# Designing a nanobody against a DUF3168 protein

The target is a DUF3168 domain-containing protein from Actinomycetes.

Target sequence: MTDARESADHVSVHLTDCGHQDAGAVFGVLEAVFPEAGPPRSETSPGAPGAGPMIWCMTVDTRTRLGEGAAQPGRASLSGTVTADLFGAADPVRQVKEELERAFAAELRGHVSGEHEMELRLRLATRTGS

Starting nanobody, numbered sequentially rather than by an antibody scheme: QVQLVESGGGLVQSGDSLRLSCTASGRISNFFFIGWYRQAPGKRRELVADITRLGITDYADSVKGRFTISRDNTKDTVYLQMNSLKPEDTAVYYCNALDRSTDELYWGKGTQVTVSS

A model of the two together, with the target as the first chain:
Amino acid sequence: MTDARESADHVSVHLTDCGHQDAGAVFGVLEAVFPEAGPPRSETSPGAPGAGPMIWCMTVDTRTRLGEGAAQPGRASLSGTVTADLFGAADPVRQVKEELERAFAAELRGHVSGEHEMELRLRLATRTGS
Amino acid sequence: QVQLVESGGGLVQSGDSLRLSCTASGRISNFFFIGWYRQAPGKRRELVADITRLGITDYADSVKGRFTISRDNTKDTVYLQMNSLKPEDTAVYYCNALDRSTDELYWGKGTQVTVSS
């Protein structure tokens, strides 16, 4: 009865503490590697004019993963930092984490495993140096 | 439809503590996360703290060490313990949650916290 969102190979990716351009940069990296990713969505708070999106969401399907870095020119730039939450089964979550680590400096801010699921929280920034 | 109801706001003095509650009409285990945001008059709504389904937490720099988020799945409630309150913490506090099955974001109506100097 359940639709494709409950596939064992899906990762829910949520971005917070960032603006539109940085969210686009992060999702662009993921779309380049995982071509079956669903369209990005954003959620705004109810409120006064000028309230931009608070949360950016994408579901990534990891069953198709293009060659590491082949569709990606390497590192990508962010104007600030991005908090990225990854929810899914362990192997798909690790695959998404690996691609984010290739493109950005990533600090692991949280990691919890349940019986059939894993959560990761990463803080992403532009890679520095070398 | 899920409803989120905040409670526990009020008028307090600088240095006081308050505990906010956010109670869901459904199971909070059905959400990816529940978060607390705040909005002072004329300012944008900002994240204060959040907690994920499996318990990962994060906090705004301005509240680290003073505020603690926690959850009680048996009561379908998330708490924000606010210690050492400052006038700059004055705001309407809102909870939100993202439903895992629908990807819908729900917001509560908010609760006012006012901290006098």

All structures and outcomes here are computed rather than measured, so every effect on binding is a prediction.

## 1. Positions 52 and 54

If threonine 52 to proline and leucine 54 to serine are applied to the binder's CDR2, predicted binding falls sharply. Originally, both residues hydrogen-bond to target Glu119, while Thr52 rests against target Phe87 and Leu54 against Val112 and Glu117. These contacts disappear and the binder shifts. Neither change can be blamed alone, and the starting sequence remains the working design.

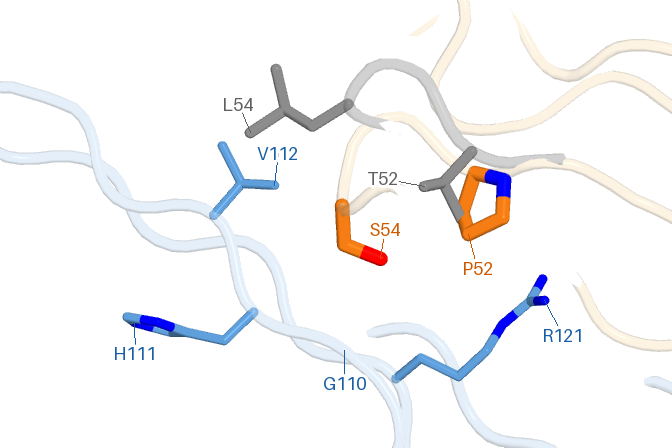
Threonine 52 to proline and leucine 54 to serine near target Gly110, Val112 and Arg121, with the old binder overlaid on the new pose (old side chains gray, new orange, target blue). The close-ups each come from a single predicted structure, whose polar contacts are dashed; the text follows the consensus of the predictions, so the two can differ.

## 2. Position 54

Of the working design and the leucine 54 to glutamine variant, the better predicted binder is the working design, by far. The variant cannot be placed reliably on the target. Since polar serine also features in a large loss, position 54 probably needs a hydrophobic side chain beside target Val112.

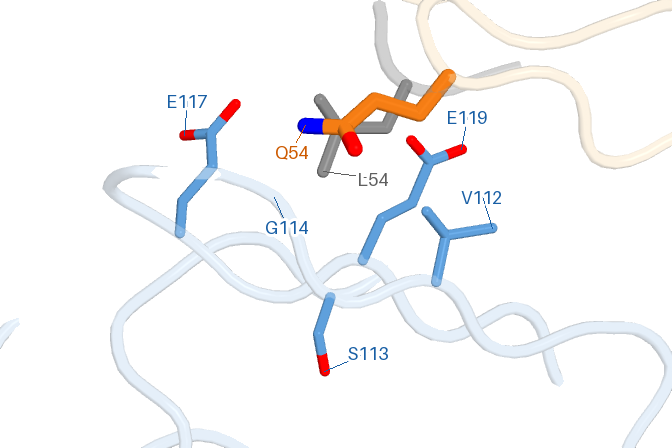
Leucine 54 to glutamine near target Val112, Glu117 and Glu119.

## 3. Position 58

In a word, the prediction for aspartate 58 to asparagine is worse. This CDR2 aspartate forms a salt bridge with target Arg109, whereas asparagine simply lies against target Arg121. The two side chains are similar in size, so the lost charge is the likely cause.

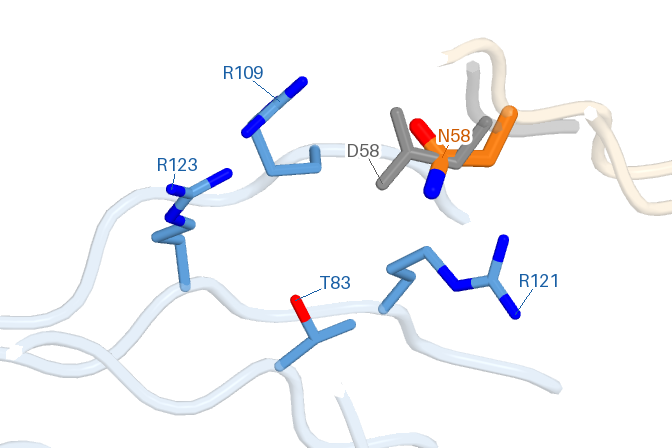
Aspartate 58 to asparagine near target Arg109 and Arg121.

## 4. Positions 56 and 103

With isoleucine 56 to leucine in CDR2 and aspartate 103 to glutamate in CDR3, predicted binding goes up. Leu56 covers less of the target but still meets its Gly110, His111 and Glu119. Where Asp103 only grazes target Arg41, the longer glutamate forms a salt bridge and a backbone hydrogen bond. Their contributions cannot be separated, and both changes enter the working design.

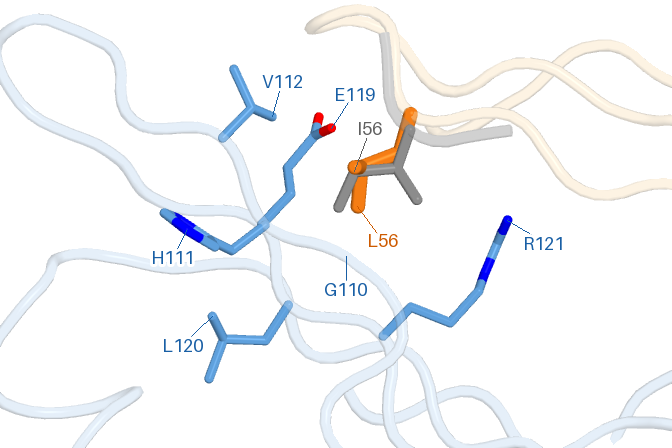
Isoleucine 56 to leucine near target Gly110, His111 and Glu119.

## 5. Position 98

Between the working design and the leucine 98 to asparagine variant, the prediction favors the working design. Both CDR3 residues touch target His14, and asparagine adds a hydrogen bond to it. That bond may not repay the cost of stripping water from a polar amide.

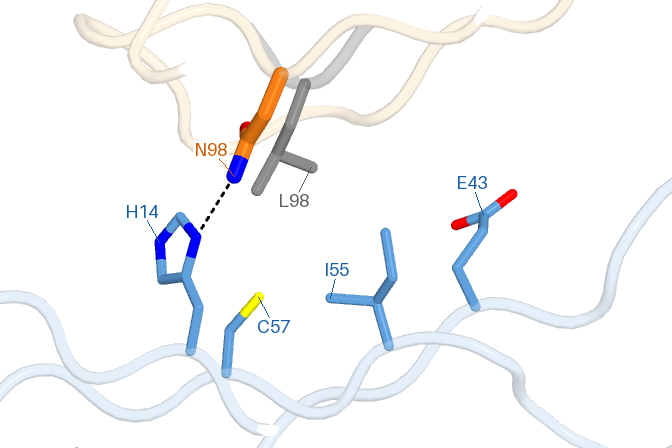
Leucine 98 to asparagine near target His14, Ile55 and Cys57.

## 6. Positions 53 and 58

For arginine 53 to histidine with aspartate 58 to tryptophan, the computed verdict is much worse. His53 gives up arginine's salt bridge to target Glu117. Trp58 keeps the contact that aspartate now makes with target Arg121 and removes a negative charge near target Asp17. The lost bridge, the added bulk or both could outweigh that relief.

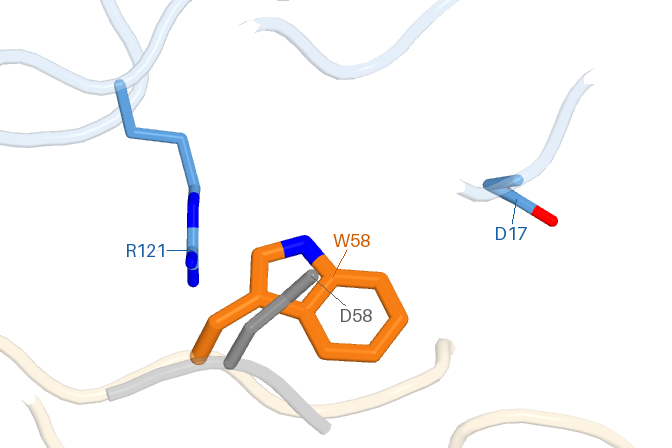
Aspartate 58 to tryptophan near target Asp17 and Arg121.

## 7. Positions 33 and 100

If phenylalanine 33 to tyrosine and arginine 100 to lysine are applied, predicted binding stays about flat. The CDR1 ring trades contact with target Ile55 for Phe87, and either residue at CDR3 position 100 only skims target Glu117. These conservative changes appear tolerated together but are not kept.

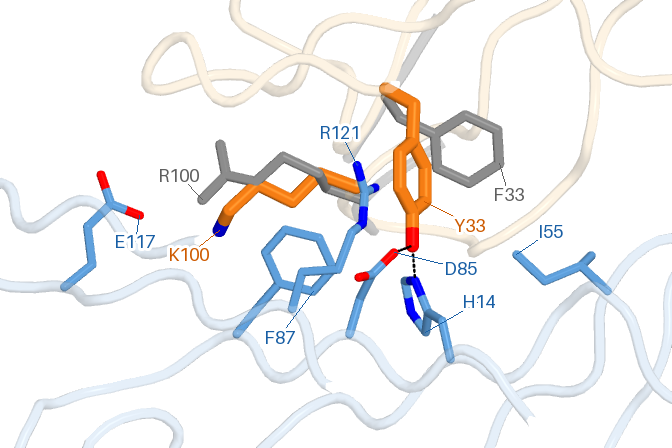
Phenylalanine 33 to tyrosine and arginine 100 to lysine near target Ile55, Phe87 and Glu117.

## 8. Position 103

Of the working design and the glutamate 103 to leucine variant, the working design is expected to bind far better. Leucine retains the backbone hydrogen bond to target Arg41 but cannot form the salt bridge. Either the missing charge or a poor fit of leucine's shape may be responsible.

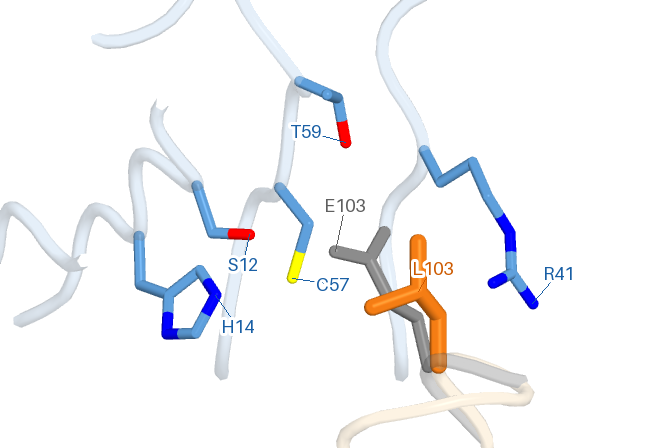
Glutamate 103 to leucine near target His14, Arg41 and Cys57.

## 9. Positions 32, 55 and 103

Phenylalanine 32 to leucine, glycine 55 to lysine and glutamate 103 to aspartate together give a much worse prediction. No dependable binding arrangement emerges. The variant removes a CDR1 ring from target Ser12, His14 and Phe87, replaces a flexible CDR2 glycine and shortens the reach toward target Arg41. Any of these could matter.

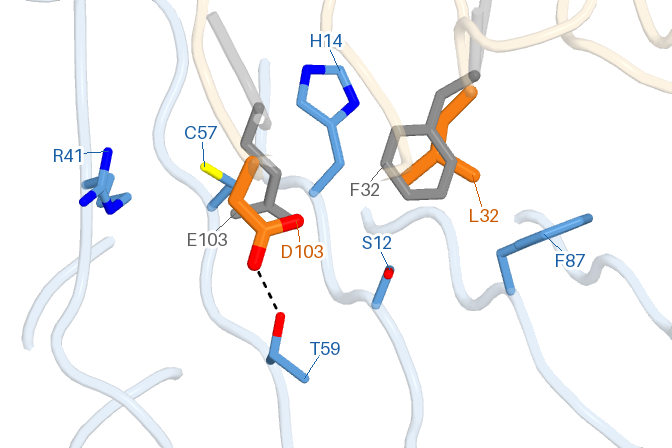
Glutamate 103 to aspartate and phenylalanine 32 to leucine near target His14, Arg41 and Phe87.

## 10. Position 56

If leucine 56 to valine is applied, predicted binding drops steeply. Leucine lies across target Gly110, His111 and Glu119, while the valine variant has no trustworthy placement. Isoleucine supports a complex despite branching as valine does, which suggests that valine is too short.

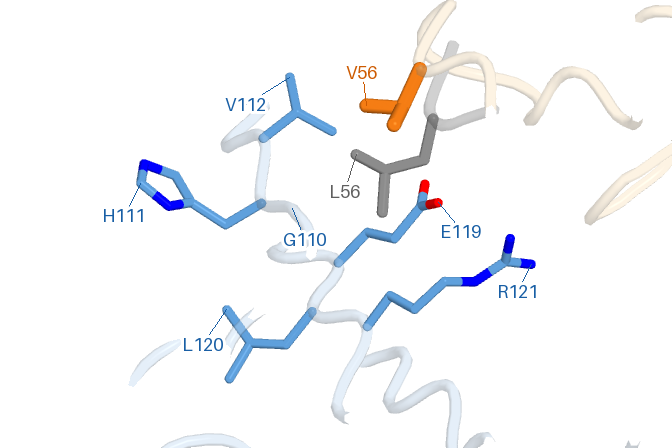
Leucine 56 to valine near target Gly110, His111 and Glu119.

## 11. Position 104

Of the working design and the glutamate 104 to arginine variant, the better predicted binder is the variant. This CDR3 position only brushes target Glu43 before and after, with arginine also grazing target Arg41. However, binder Leu105 gains a backbone hydrogen bond to Glu43. Reversing the charge may ease repulsion and let the loop settle. Arg104 is carried forward.

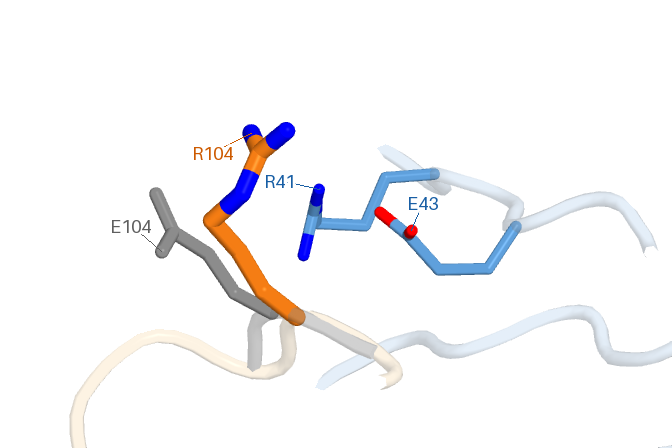
Glutamate 104 to arginine near target Arg41 and Glu43.

## 12. Positions 33 and 105

In brief, phenylalanine 33 to glycine with leucine 105 to aspartate is predicted to be far worse. Gly33 loses the ring's contact with target Ile55. In CDR3, Asp105 gives up leucine's contact with target Met54 and its backbone bond to Glu43, and puts a negative charge beside that glutamate. The binder shifts, plausibly through both lost packing and repulsion.

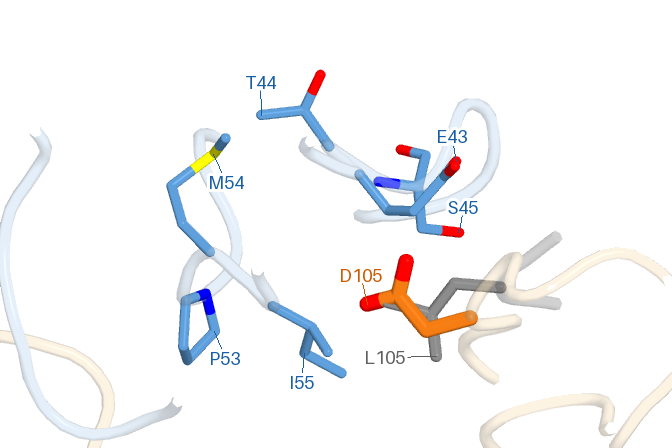
Leucine 105 to aspartate near target Glu43, Met54 and Ile55.

## 13. Position 103

With glutamate 103 to tyrosine, predicted binding falls a long way. In the current working design, glutamate touches target Cys57 and makes a backbone hydrogen bond to Arg41. Tyrosine merely leans on Arg41, and binder Leu105 loses its bond to target Glu43. The ring may be too bulky for the loop to lie properly.

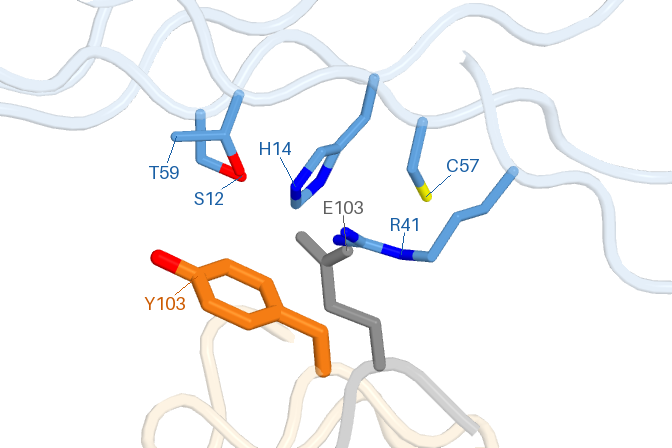
Glutamate 103 to tyrosine near target His14, Arg41 and Cys57.

## 14. Positions 28, 57 and 99

Between the working design and a variant with isoleucine 28 to leucine, threonine 57 to leucine and aspartate 99 to leucine, the prediction favors the variant. Positions 28 (CDR1) and 99 (CDR3) make no lasting target contact in either. Position 57 goes from a faint touch to a backbone hydrogen bond with target Arg121, while binder Leu54 gains target Met118 and Leu56 gains Arg121. CDR2 may be better seated, although no single change can claim the credit. All three are kept.

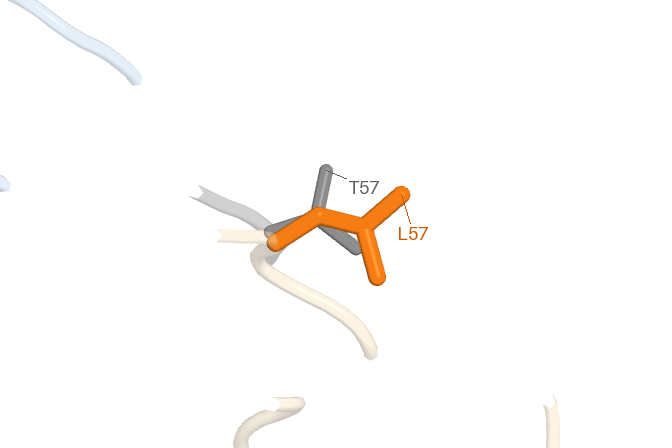
Threonine 57 to leucine, with no target residue near enough to be drawn.

## 15. Positions 55 and 104

In a word, the prediction for glycine 55 to isoleucine with arginine 104 to alanine is worse. Position 55 stays peripheral, and alanine loses arginine's light contact with target Arg41 and Glu43. Binder Leu54 and Leu56 also let go of target Met118 and Arg121, which may outweigh a restored salt bridge between binder Glu103 and target Arg41.

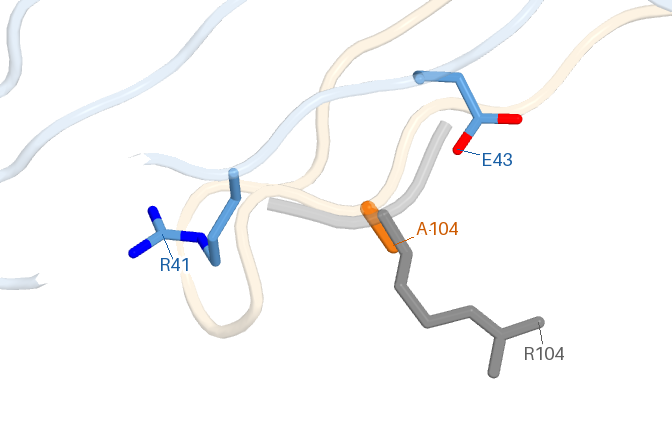
Arginine 104 to alanine near target Arg41 and Glu43.

## 16. Positions 96, 98 and 105

If asparagine 96 to phenylalanine, leucine 98 to methionine and leucine 105 to histidine are applied to CDR3, predicted binding declines sharply. Phe96 gains contact with target Ile55, and Met98 with His14 and Cys57. His105, however, loses target Met54 and the backbone bond to Glu43, as Asp105 does. This points to Leu105 as important, though neither variant isolates it.

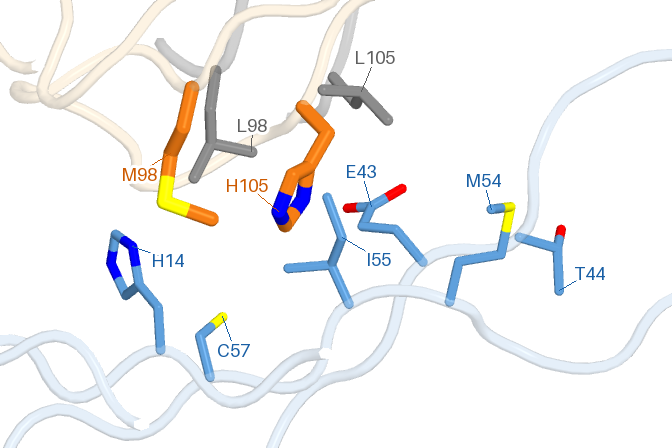
Leucine 105 to histidine and leucine 98 to methionine near target His14, Glu43 and Met54.

## 17. Positions 96 and 103

Of the working design and the variant with asparagine 96 to glycine and glutamate 103 to valine, neither is predicted to bind clearly better. Gly96 loses only a marginal touch on target Met54. Val103 drops a hydrogen bond to target His14 but preserves the Arg41 backbone bond and the Cys57 contact. Charge at 103 thus seems dispensable in this setting. The working design is unchanged.

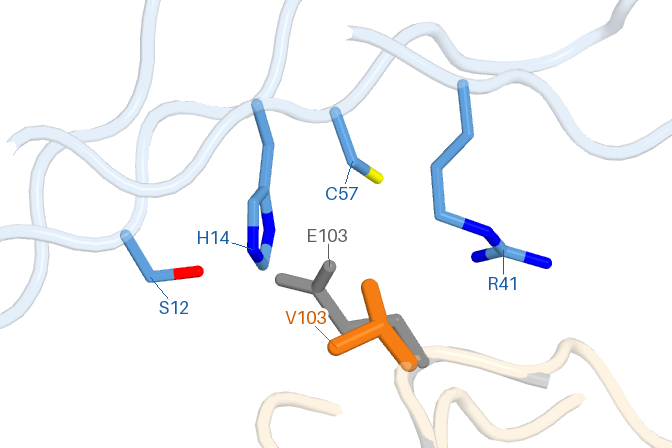
Glutamate 103 to valine near target His14, Arg41 and Cys57.

## 18. Position 32

The computed effect of phenylalanine 32 to tryptophan is, in a word, neutral. Both rings sit against target Ser12, His14 and Phe87, so the site appears to accept a larger aromatic without rewarding it. Phe32 stays.

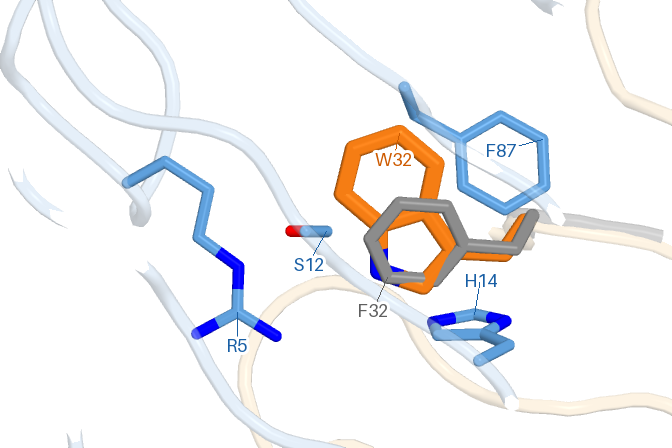
Phenylalanine 32 to tryptophan near target Ser12, His14 and Phe87.

## The resulting design

Variant 14 is the best overall, with a confidently modelled interface and far better predicted binding than the start. It carries isoleucine 28 to leucine, isoleucine 56 to leucine, threonine 57 to leucine, aspartate 99 to leucine, aspartate 103 to glutamate and glutamate 104 to arginine.

Final sequence: QVQLVESGGGLVQSGDSLRLSCTASGRLSNFFFIGWYRQAPGKRRELVADITRLGLLDYADSVKGRFTISRDNTKDTVYLQMNSLKPEDTAVYYCNALLRSTERLYWGKGTQVTVSS

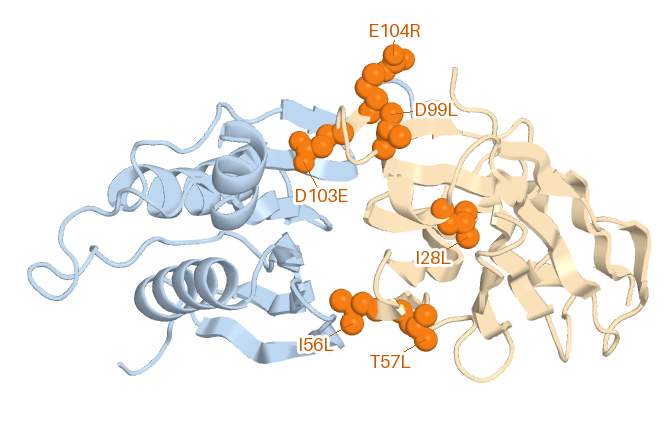
The final complex, with the target pale blue, the binder pale orange and side chains that differ from the start as orange spheres.

## What this target wants from a binder

In CDR2, the predictions favor leucines at 54 and 56 over the target strands around Val112 and Glu119. Polar links flank them, from binder Thr52, Arg53 and Leu57 to target Glu119, Glu117 and Arg121, respectively. In CDR1, they favor aromatic rings at 32 and 33, facing target His14, Ile55 and Phe87.

In CDR3, they favor leucines at 98 and 105, arginine at 104, and glutamate or possibly valine at 103, with backbone hydrogen bonds to target Arg41 and Glu43. The binder's framework residues Tyr37 and Trp107 cover target Met54, although no variant tests them.

The predictions argue against polar side chains at 54, a shorter one at 56, asparagine at 58 or 98, leucine or tyrosine at 103 and, more tentatively, negative charge beside target Glu43.